The nanobody covers a surface of beta strands and adjoining loops on CyaY, an iron-sulfur cluster assembly protein from Buchnera. All structures and binding effects described here are computed predictions, with no experimental measurement behind them.

Target sequence: MKKKLNTKKENNNFYILVNDLFLKIEDNLNLYENEIDIDYEIQDYVMTITFSNKTLIIINKQEPLQQIWLATMQNGYHFDYKNNQWICNRSNKNFWEIFENACSIQSNKDLIFCKK

Starting nanobody sequence: QVQLVESGGGSVQAGGSLRLSCAASGVIRGILTAGWFRQAPGKQREFVAAIFVPLDKTYYADSVKGRFTITRDNAKNTMYLQMDSLKPEDTAVYYCNAHIYDAEGYLDLYWGQGTQVTVSS

Co-folded model of the target and the binder:
Amino acid sequence: MKKKLNTKKENNNFYILVNDLFLKIEDNLNLYENEIDIDYEIQDYVMTITFSNKTLIIINKQEPLQQIWLATMQNGYHFDYKNNQWICNRSNKNFWEIFENACSIQSNKDLIFCKK
Amino acid sequence: QVQLVESGGGSVQAGGSLRLSCAASGVIRGILTAGWFRQAPGKQREFVAAIFVPLDKTYYADSVKGRFTITRDNAKNTMYLQMDSLKPEDTAVYYCNAHIYDAEGYLDLYWGQGTQVTVSS
Repeated sequence: MKKKLNTKKENNNFYILVNDLFLKIEDNLNLYENEIDIDYEIQDYVMTITFSNKTLIIINKQEPLQQIWLATMQNGYHFDYKNNQWICNRSNKNFWEIFENACSIQSNKDLIFCKK
Repeated sequence: QVQLVESGGGSVQAGGSLRLSCAASGVIRGILTAGWFRQAPGKQREFVAAIFVPLDKTYYADSVKGRFTITRDNAKNTMYLQMDSLKPEDTAVYYCNAHIYDAEGYLDLYWGQGTQVTVSS
């Protein structure tokens, strides 16, 4: 019973953290709406971002693994939530470092995201 | 090891058609995205077409809309680019790419080696 209760609480916390991440992503993208032509949509916890050059960035949750997955034109990445951050499990880089860089490359503009 | 292998490039006269193929080899768990880019001599690599697989949603560069069609065959892990009404400005090396879940479940971006398409007037 204790294991099941901890697992359910961890899953609810995971959804809160994912929702918070998606809201922060939206806020940062909206700050640039007048400078770059970006479209994004969210369906079933999958965010798809389309840049003016028609390249994509895709962010989605992987609930069984408690991870966020990110697909960019540079690579694919898996993030664990630890130390109050989403951390890439292969490079140890923070999500925002990777995502900000990908958005800058794919928009051909130096983007700096403030709401992290 | 996962690799992407292009085929179907070649030479054709303006107004003609070609069909490019991009096959994923190796053991994979699935494909998240697949697409085509092209690069003409002295130019930057540019987007041509893509599929976001979970929603089967396609995207095209404005320069190829209505002339090119991207499709895929899930059973063969193969993506196609049907290129119709070809113009000399379509001359380029065409590269496929894909975000693929490998056998261990890792999501990575893979590129093919490229296939030459030449359209003569």

Numbering runs sequentially along each chain, without an antibody scheme. In the starting model, the binder's CDR2 lies over target Glu41, Val46, Leu56 and Ile58. CDR3 covers the target stretch from Trp69 to His78 and reaches a loop at Arg90, while framework aromatics rest on target Lys54, Thr55 and Met73. Every mutation is in the binder, and each mutant is compared with the baseline, the best design up to that point.

## Mutant 1: Leu107→Ala

If the binder undergoes Leu107→Ala, its complex with the target is predicted to form far less readily. In the baseline, this CDR3 leucine packs against target Gly76 and His78, and its backbone hydrogen-bonds to His78. The mutant has no reliable pose. A glycine leaves room on a strand's surface, and alanine is probably too short to fill it.

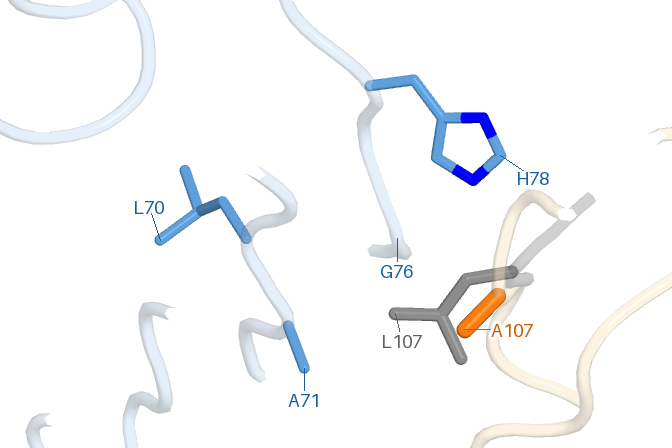
Leu107→Ala laid onto the baseline pose near target Gly76 and His78, with the old side chain gray, the new one orange and target residues blue. Each close-up shows one of several predicted models, with close polar atoms joined by dashes; only those that persist from model to model count as bonds in the text.

## Mutant 2: Leu55→Gly

For the Leu55→Gly mutant, the interface is predicted to bind far worse. This CDR2 leucine only grazes target Gln43, yet without it the binder finds no dependable placement. So small a contact does not explain the loss, though glycine's flexibility may loosen the loop.

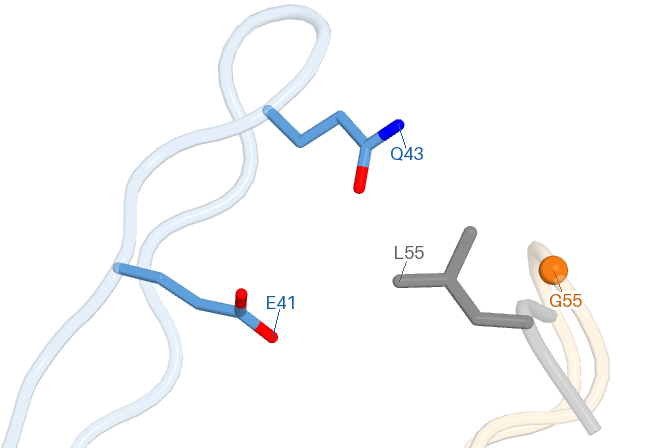
Leu55→Gly beside target Glu41 and Gln43.

## Mutant 3: Leu32→Tyr

Consider Leu32→Tyr, which improves predicted binding. The CDR1 leucine hardly reaches target Ala71, whereas tyrosine packs against Asn60, Trp69 and Ala71 and hydrogen-bonds to Asn60. Binder Phe52 also gains contact with that asparagine. The larger ring seems to occupy a patch that leucine leaves underused. This mutant becomes the baseline.

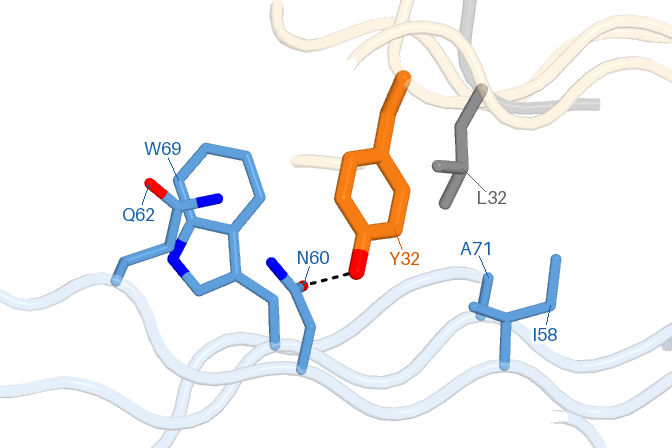
Leu32→Tyr among target Asn60, Trp69 and Ala71.

## Mutant 4: Leu55→Tyr and Leu107→Lys

With Leu55→Tyr and Leu107→Lys together, the complex is expected to form far less readily. In the baseline, Leu55 rests on target Val46 and Leu107 on target Gly76 and His78; the mutant cannot be placed with confidence. Tyrosine could crowd the first site, or lysine could bring an unpaired charge into the second, but the effects cannot be separated.

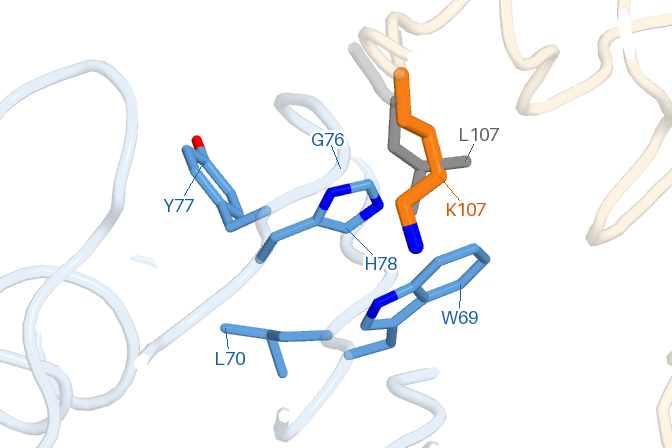
Leu107→Lys laid onto the baseline pose near target Gly76, Tyr77 and His78.

## Mutant 5: Phe52→Leu and Leu107→Glu

For the mutant with Phe52→Leu and Leu107→Glu, modelled binding is far worse. Binder Phe52 normally covers target Val46, Ile58 and Asn60, while Leu107 covers target Gly76 and His78. No trustworthy pose emerges. Shrinking the CDR2 side chain and burying a carboxylate under CDR3 are both plausible causes.

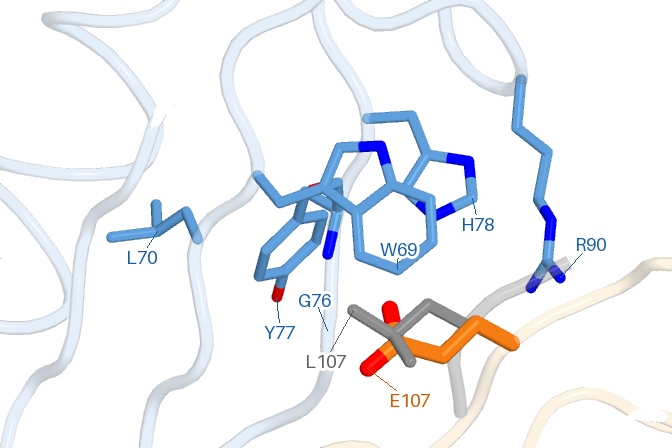
Leu107→Glu laid onto the baseline pose near target Gly76, His78 and Arg90.

## Mutant 6: Tyr101→Ile and Tyr106→Trp

Consider Tyr101→Ile with Tyr106→Trp, a CDR3 pair that improves predicted binding. Isoleucine keeps the old tyrosine's contact with target Trp69. Tryptophan still lies against target Arg90 and extends to Asn89, and a broad ring is well suited to an arginine's flat, charged end. The backbone of binder Leu107 gains a hydrogen bond to Arg90, while binder Phe52 leaves target Asn60. The gain belongs to the pair, and both mutations enter the baseline.

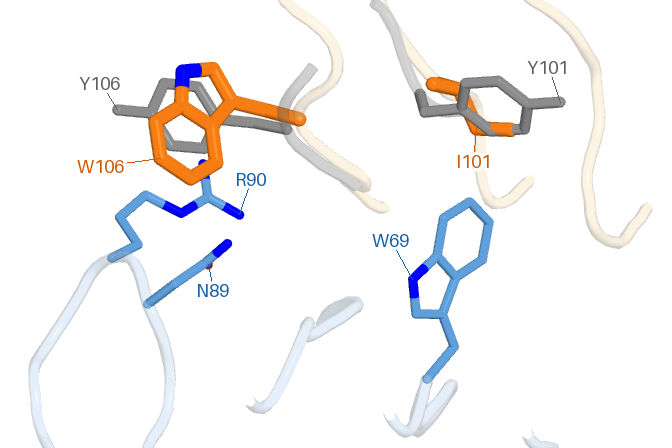
Tyr101→Ile and Tyr106→Trp with target Trp69, Asn89 and Arg90.

## Mutant 7: Tyr32→Phe

If the binder undergoes Tyr32→Phe, the complex is predicted to form about as readily. Phenylalanine gives up the hydrogen bond to target Asn60 but still packs against Asn60, Trp69 and Ala71, and binder Phe52 returns to that asparagine. The ring therefore appears to matter more than the hydroxyl. The baseline keeps tyrosine.

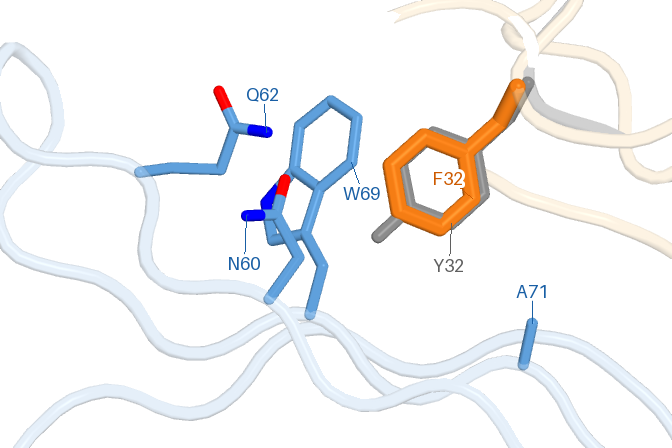
Tyr32→Phe near target Asn60, Trp69 and Ala71.

## Mutant 8: Trp106→Thr

For the Trp106→Thr mutant, the interface is expected to bind worse. Threonine still touches target Arg90 but loses Asn89. A backbone hydrogen bond from binder Leu107 to target His78 and packing of binder Leu109 on target Gln74 appear without making up the difference. A small, neutral side chain probably offers the arginine too little.

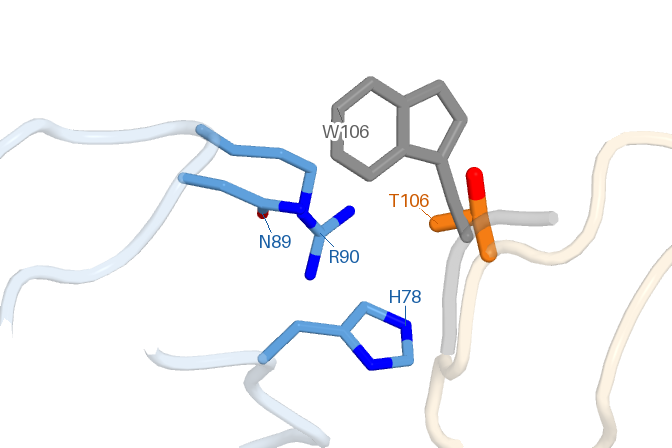
Trp106→Thr beside target Asn89 and Arg90.

## Mutant 9: Tyr32→Asn

Consider Tyr32→Asn, which weakens computed binding. Asparagine retains contact with target Trp69 but loses the packing on Asn60 and Ala71, along with the hydrogen bond to Asn60. Binder Phe52 picks up that asparagine, while binder Leu107 loses its backbone bond to target Arg90. A short polar group seems a poor substitute for a ring spanning this patch.

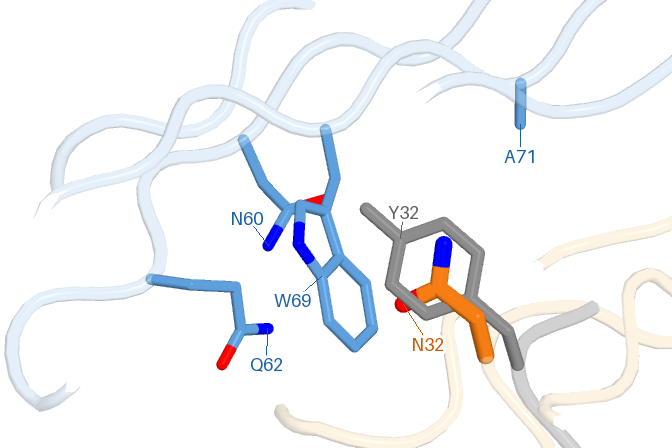
Tyr32→Asn near target Asn60, Trp69 and Ala71.

## Mutant 10: Trp106→Glu

After Trp106→Glu, the complex is predicted to form about as readily. Like threonine, glutamate loses target Asn89 and keeps Arg90, but it also makes a salt bridge with the arginine. Charge pairing apparently compensates for the missing ring, giving a second way to engage this loop. Tryptophan stays in the baseline.

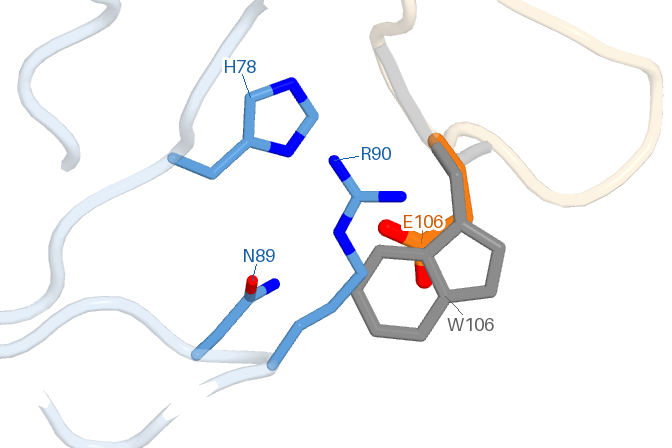
Trp106→Glu beside target Asn89 and Arg90.

## Mutant 11: Leu55→Gly and Asp108→Tyr

For the mutant with Leu55→Gly and Asp108→Tyr, predicted binding is worse. Glycine gives up target Val46 and makes no lasting contact. Tyrosine packs against target Arg90, but the aspartate's salt bridge to it is gone, as are its hydrogen bond and packing with target Asn75. Binder Leu109 gains target Gln74. Since Leu55→Gly is unfavorable alone in the starting design, the decline cannot be pinned on position 108.

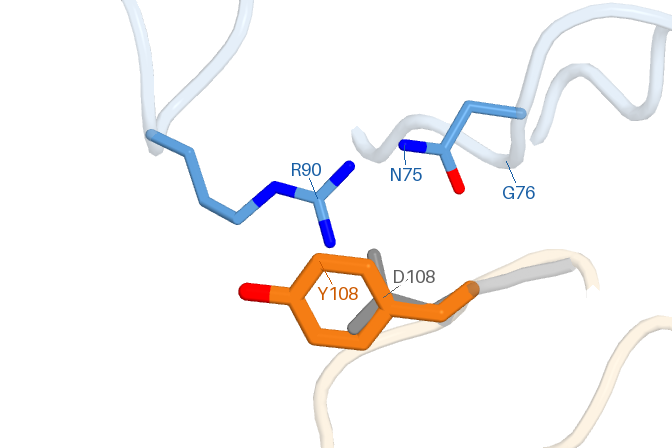
Asp108→Tyr near target Asn75 and Arg90.

## Mutant 12: Thr33→Leu

Consider Thr33→Leu, which strengthens modelled binding. The CDR1 threonine only brushes target Ile58 and Ala71, while leucine packs against Ile58, a natural hydrophobic partner. Binder Leu109 gains target Gln74, although binder Tyr32 stops packing on target Asn60 and Ala71, and binder Leu107 leaves target His78. Better coverage of the isoleucine plausibly outweighs these losses. The mutation joins the baseline.

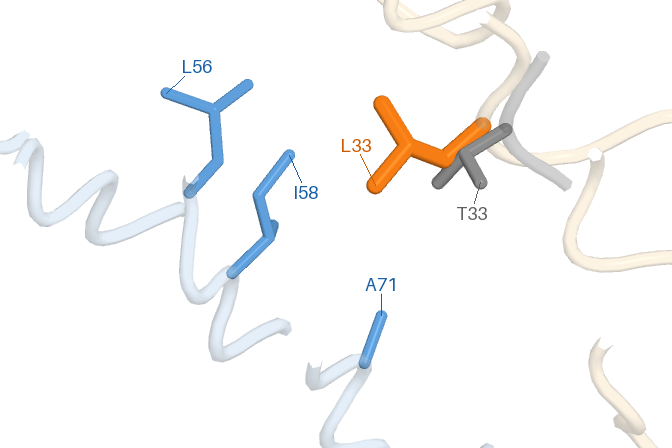
Thr33→Leu among target Leu56, Ile58 and Ala71.

## Mutant 13: Tyr59→Asp

If the binder undergoes Tyr59→Asp, the complex is expected to form far less readily. The CDR2 tyrosine lies on target Thr48 and Leu56, whereas aspartate holds no steady contact. Binder Phe37 also leaves target Thr55, though binder Tyr32 regains target Ala71. A short, charged side chain probably cannot cover this largely nonpolar spot, and target Glu41 may repel it.

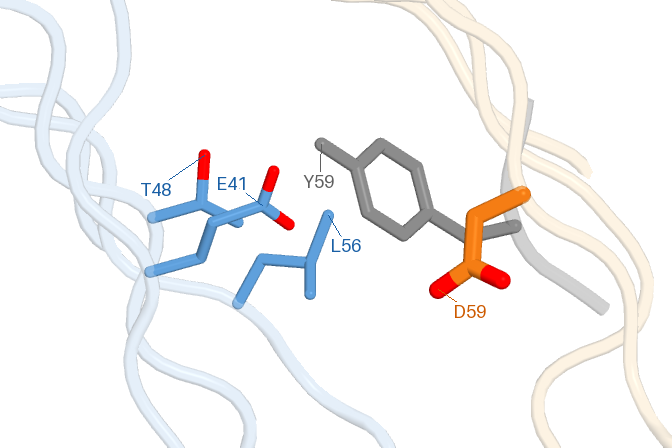
Tyr59→Asp near target Glu41, Thr48 and Leu56.

## Mutant 14: Tyr32→Arg and Leu109→Ile

For the mutant with Tyr32→Arg and Leu109→Ile, the interface is predicted to bind far worse. In the baseline, Tyr32 hydrogen-bonds to target Asn60 and packs on Trp69. Leu109 lies along target Met73, Gln74 and Asn75, with a backbone hydrogen bond to the last. The mutant's pose is too uncertain to interpret. Arginine may suit the ring's site poorly, or isoleucine's branching near the backbone may disturb CDR3.

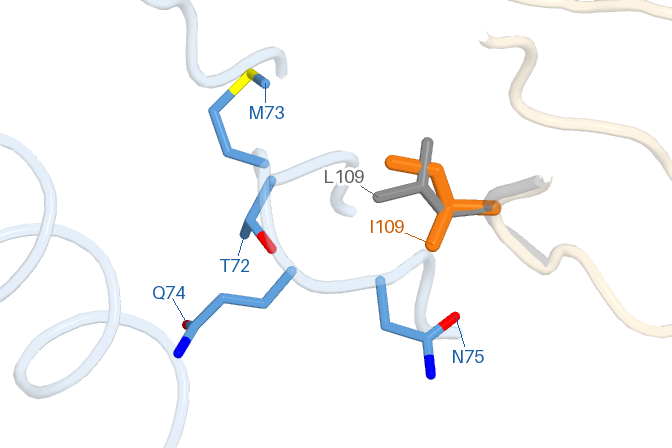
Leu109→Ile beside target Met73, Gln74 and Asn75.

## Mutant 15: Ile101→Pro

Consider Ile101→Pro, which worsens predicted binding. Proline still packs on target Trp69, but in the same loop binder Leu107 and Asp108 lose their hydrogen bonds to target Arg90 and Asn75, respectively. Binder Phe37 also leaves target Thr55. Renewed packing of binder Tyr32 on target Asn60 and Ala71, and a salt bridge from binder Asp62 to target Lys54, do not compensate. Proline's constrained backbone may reshape CDR3.

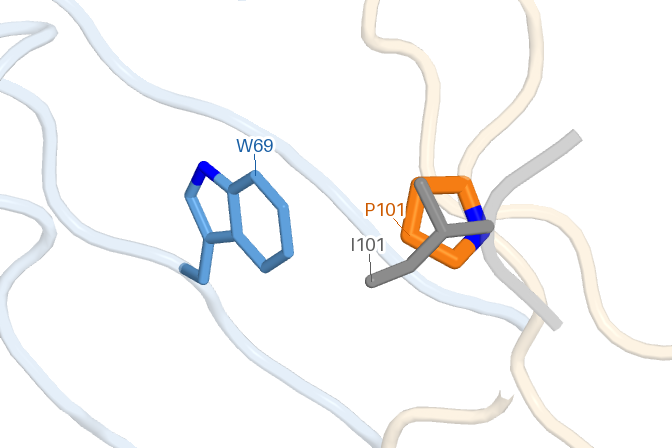
Ile101→Pro against target Trp69.

## Mutant 16: Tyr32→Phe

When Tyr32→Phe is made with Leu33 now beside it, the complex is predicted to form about as readily as the baseline's. The hydrogen bond to target Asn60 disappears, but the ring's packing widens from Trp69 to include Ile58, Asn60 and Ala71. Binder Asp62 pairs with target Lys54, and binder Leu107 regains target His78. The hydroxyl again looks dispensable, though tyrosine is retained.

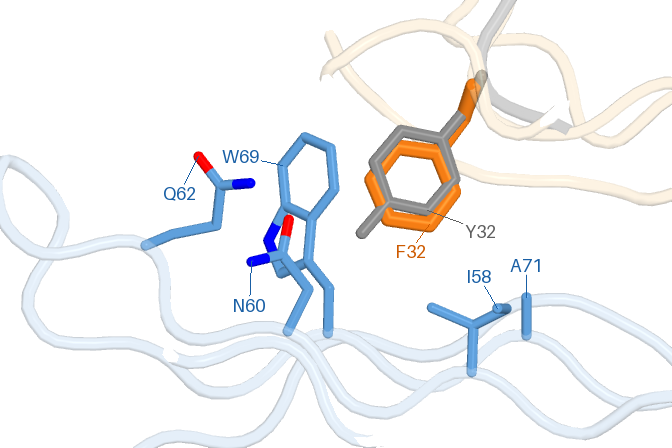
Tyr32→Phe among target Ile58, Asn60, Trp69 and Ala71.

## Mutant 17: Tyr59→Phe and Asp108→Glu

For the mutant with Tyr59→Phe and Asp108→Glu, computed binding is essentially unchanged. Phenylalanine covers target Thr48 and Leu56 as tyrosine does, and glutamate preserves the hydrogen bond to target Asn75 and the salt bridge with Arg90. Each mutation keeps the chemistry that its site appears to use. Neither is carried forward.

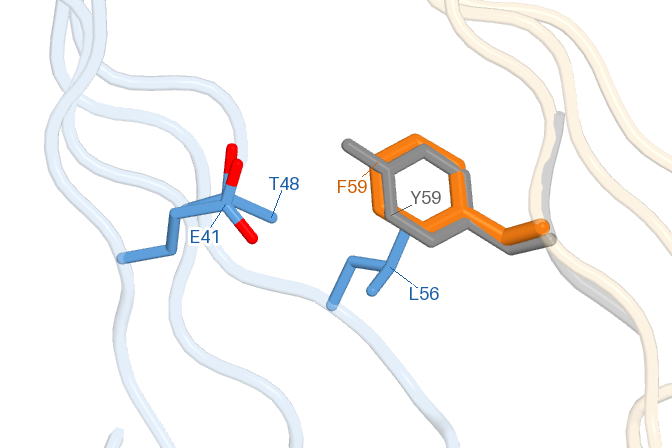
Tyr59→Phe near target Thr48 and Leu56.

## Mutant 18: His99→Asn

Consider His99→Asn, which weakens predicted binding. The CDR3 histidine packs on target Ala71 and hydrogen-bonds to the backbone of Thr72 and Asn75; asparagine only skims these residues and Gly76. Binder Leu107 trades its backbone bond to target Arg90 for one to Gly76 and packs on His78, while binder Tyr32 regains target Ala71. Asparagine can make hydrogen bonds, but probably lacks the reach and shape needed here.

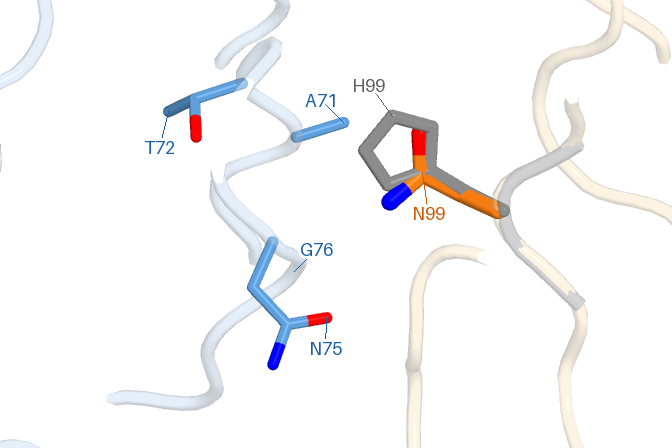
His99→Asn near target Ala71, Thr72 and Asn75.

## What the predictions favor

The best design is mutant 12, carrying Leu32→Tyr, Thr33→Leu, Tyr101→Ile and Tyr106→Trp. It is predicted to bind far better than the starting nanobody, and its interface is modelled with confidence.

Final nanobody sequence: QVQLVESGGGSVQAGGSLRLSCAASGVIRGIYLAGWFRQAPGKQREFVAAIFVPLDKTYYADSVKGRFTITRDNAKNTMYLQMDSLKPEDTAVYYCNAHIIDAEGWLDLYWGQGTQVTVSS

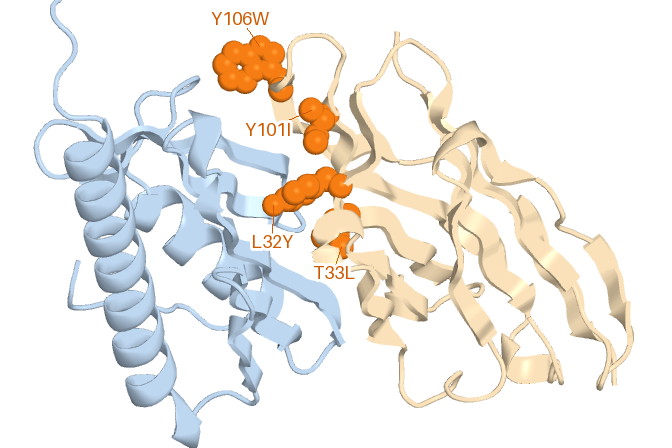
The final complex, with the target pale blue, the binder pale orange and side chains that differ from the start as orange spheres.

Across the target's strands, the predictions favor aromatic and hydrophobic coverage. Binder position 32 suits a ring beside target Asn60 and Trp69, position 33 a leucine on Ile58, and position 59 a ring over Thr48 and Leu56. Neither ring appears to need a hydroxyl. Leucine remains the preferred choice at binder positions 55 and 107, and histidine at 99, where it reaches the target backbone.

At target Arg90, binder position 106 does comparably well with tryptophan or glutamate. Both acidic residues at binder position 108 bridge target Arg90 and Asn75, and isoleucine at binder position 101 maintains contact with target Trp69. Binder Phe52 and Leu109 are sensible to keep, although they are changed only alongside other mutations. The contacts of binder Phe37, Phe47, Lys57 and Trp111 persist in the final model, but those positions are untested.

The predictions argue against shrinking the binder's contact residues without supplying a replacement interaction, as with asparagine at 32 or 99, aspartate at 59, threonine at 106 and alanine at 107. They also disfavor glycine at 55 and proline at 101. Charges at 32 or 107 appear only in poorly scoring double mutants and deserve caution; charge is best placed where the target offers a clear partner, as it does at Arg90.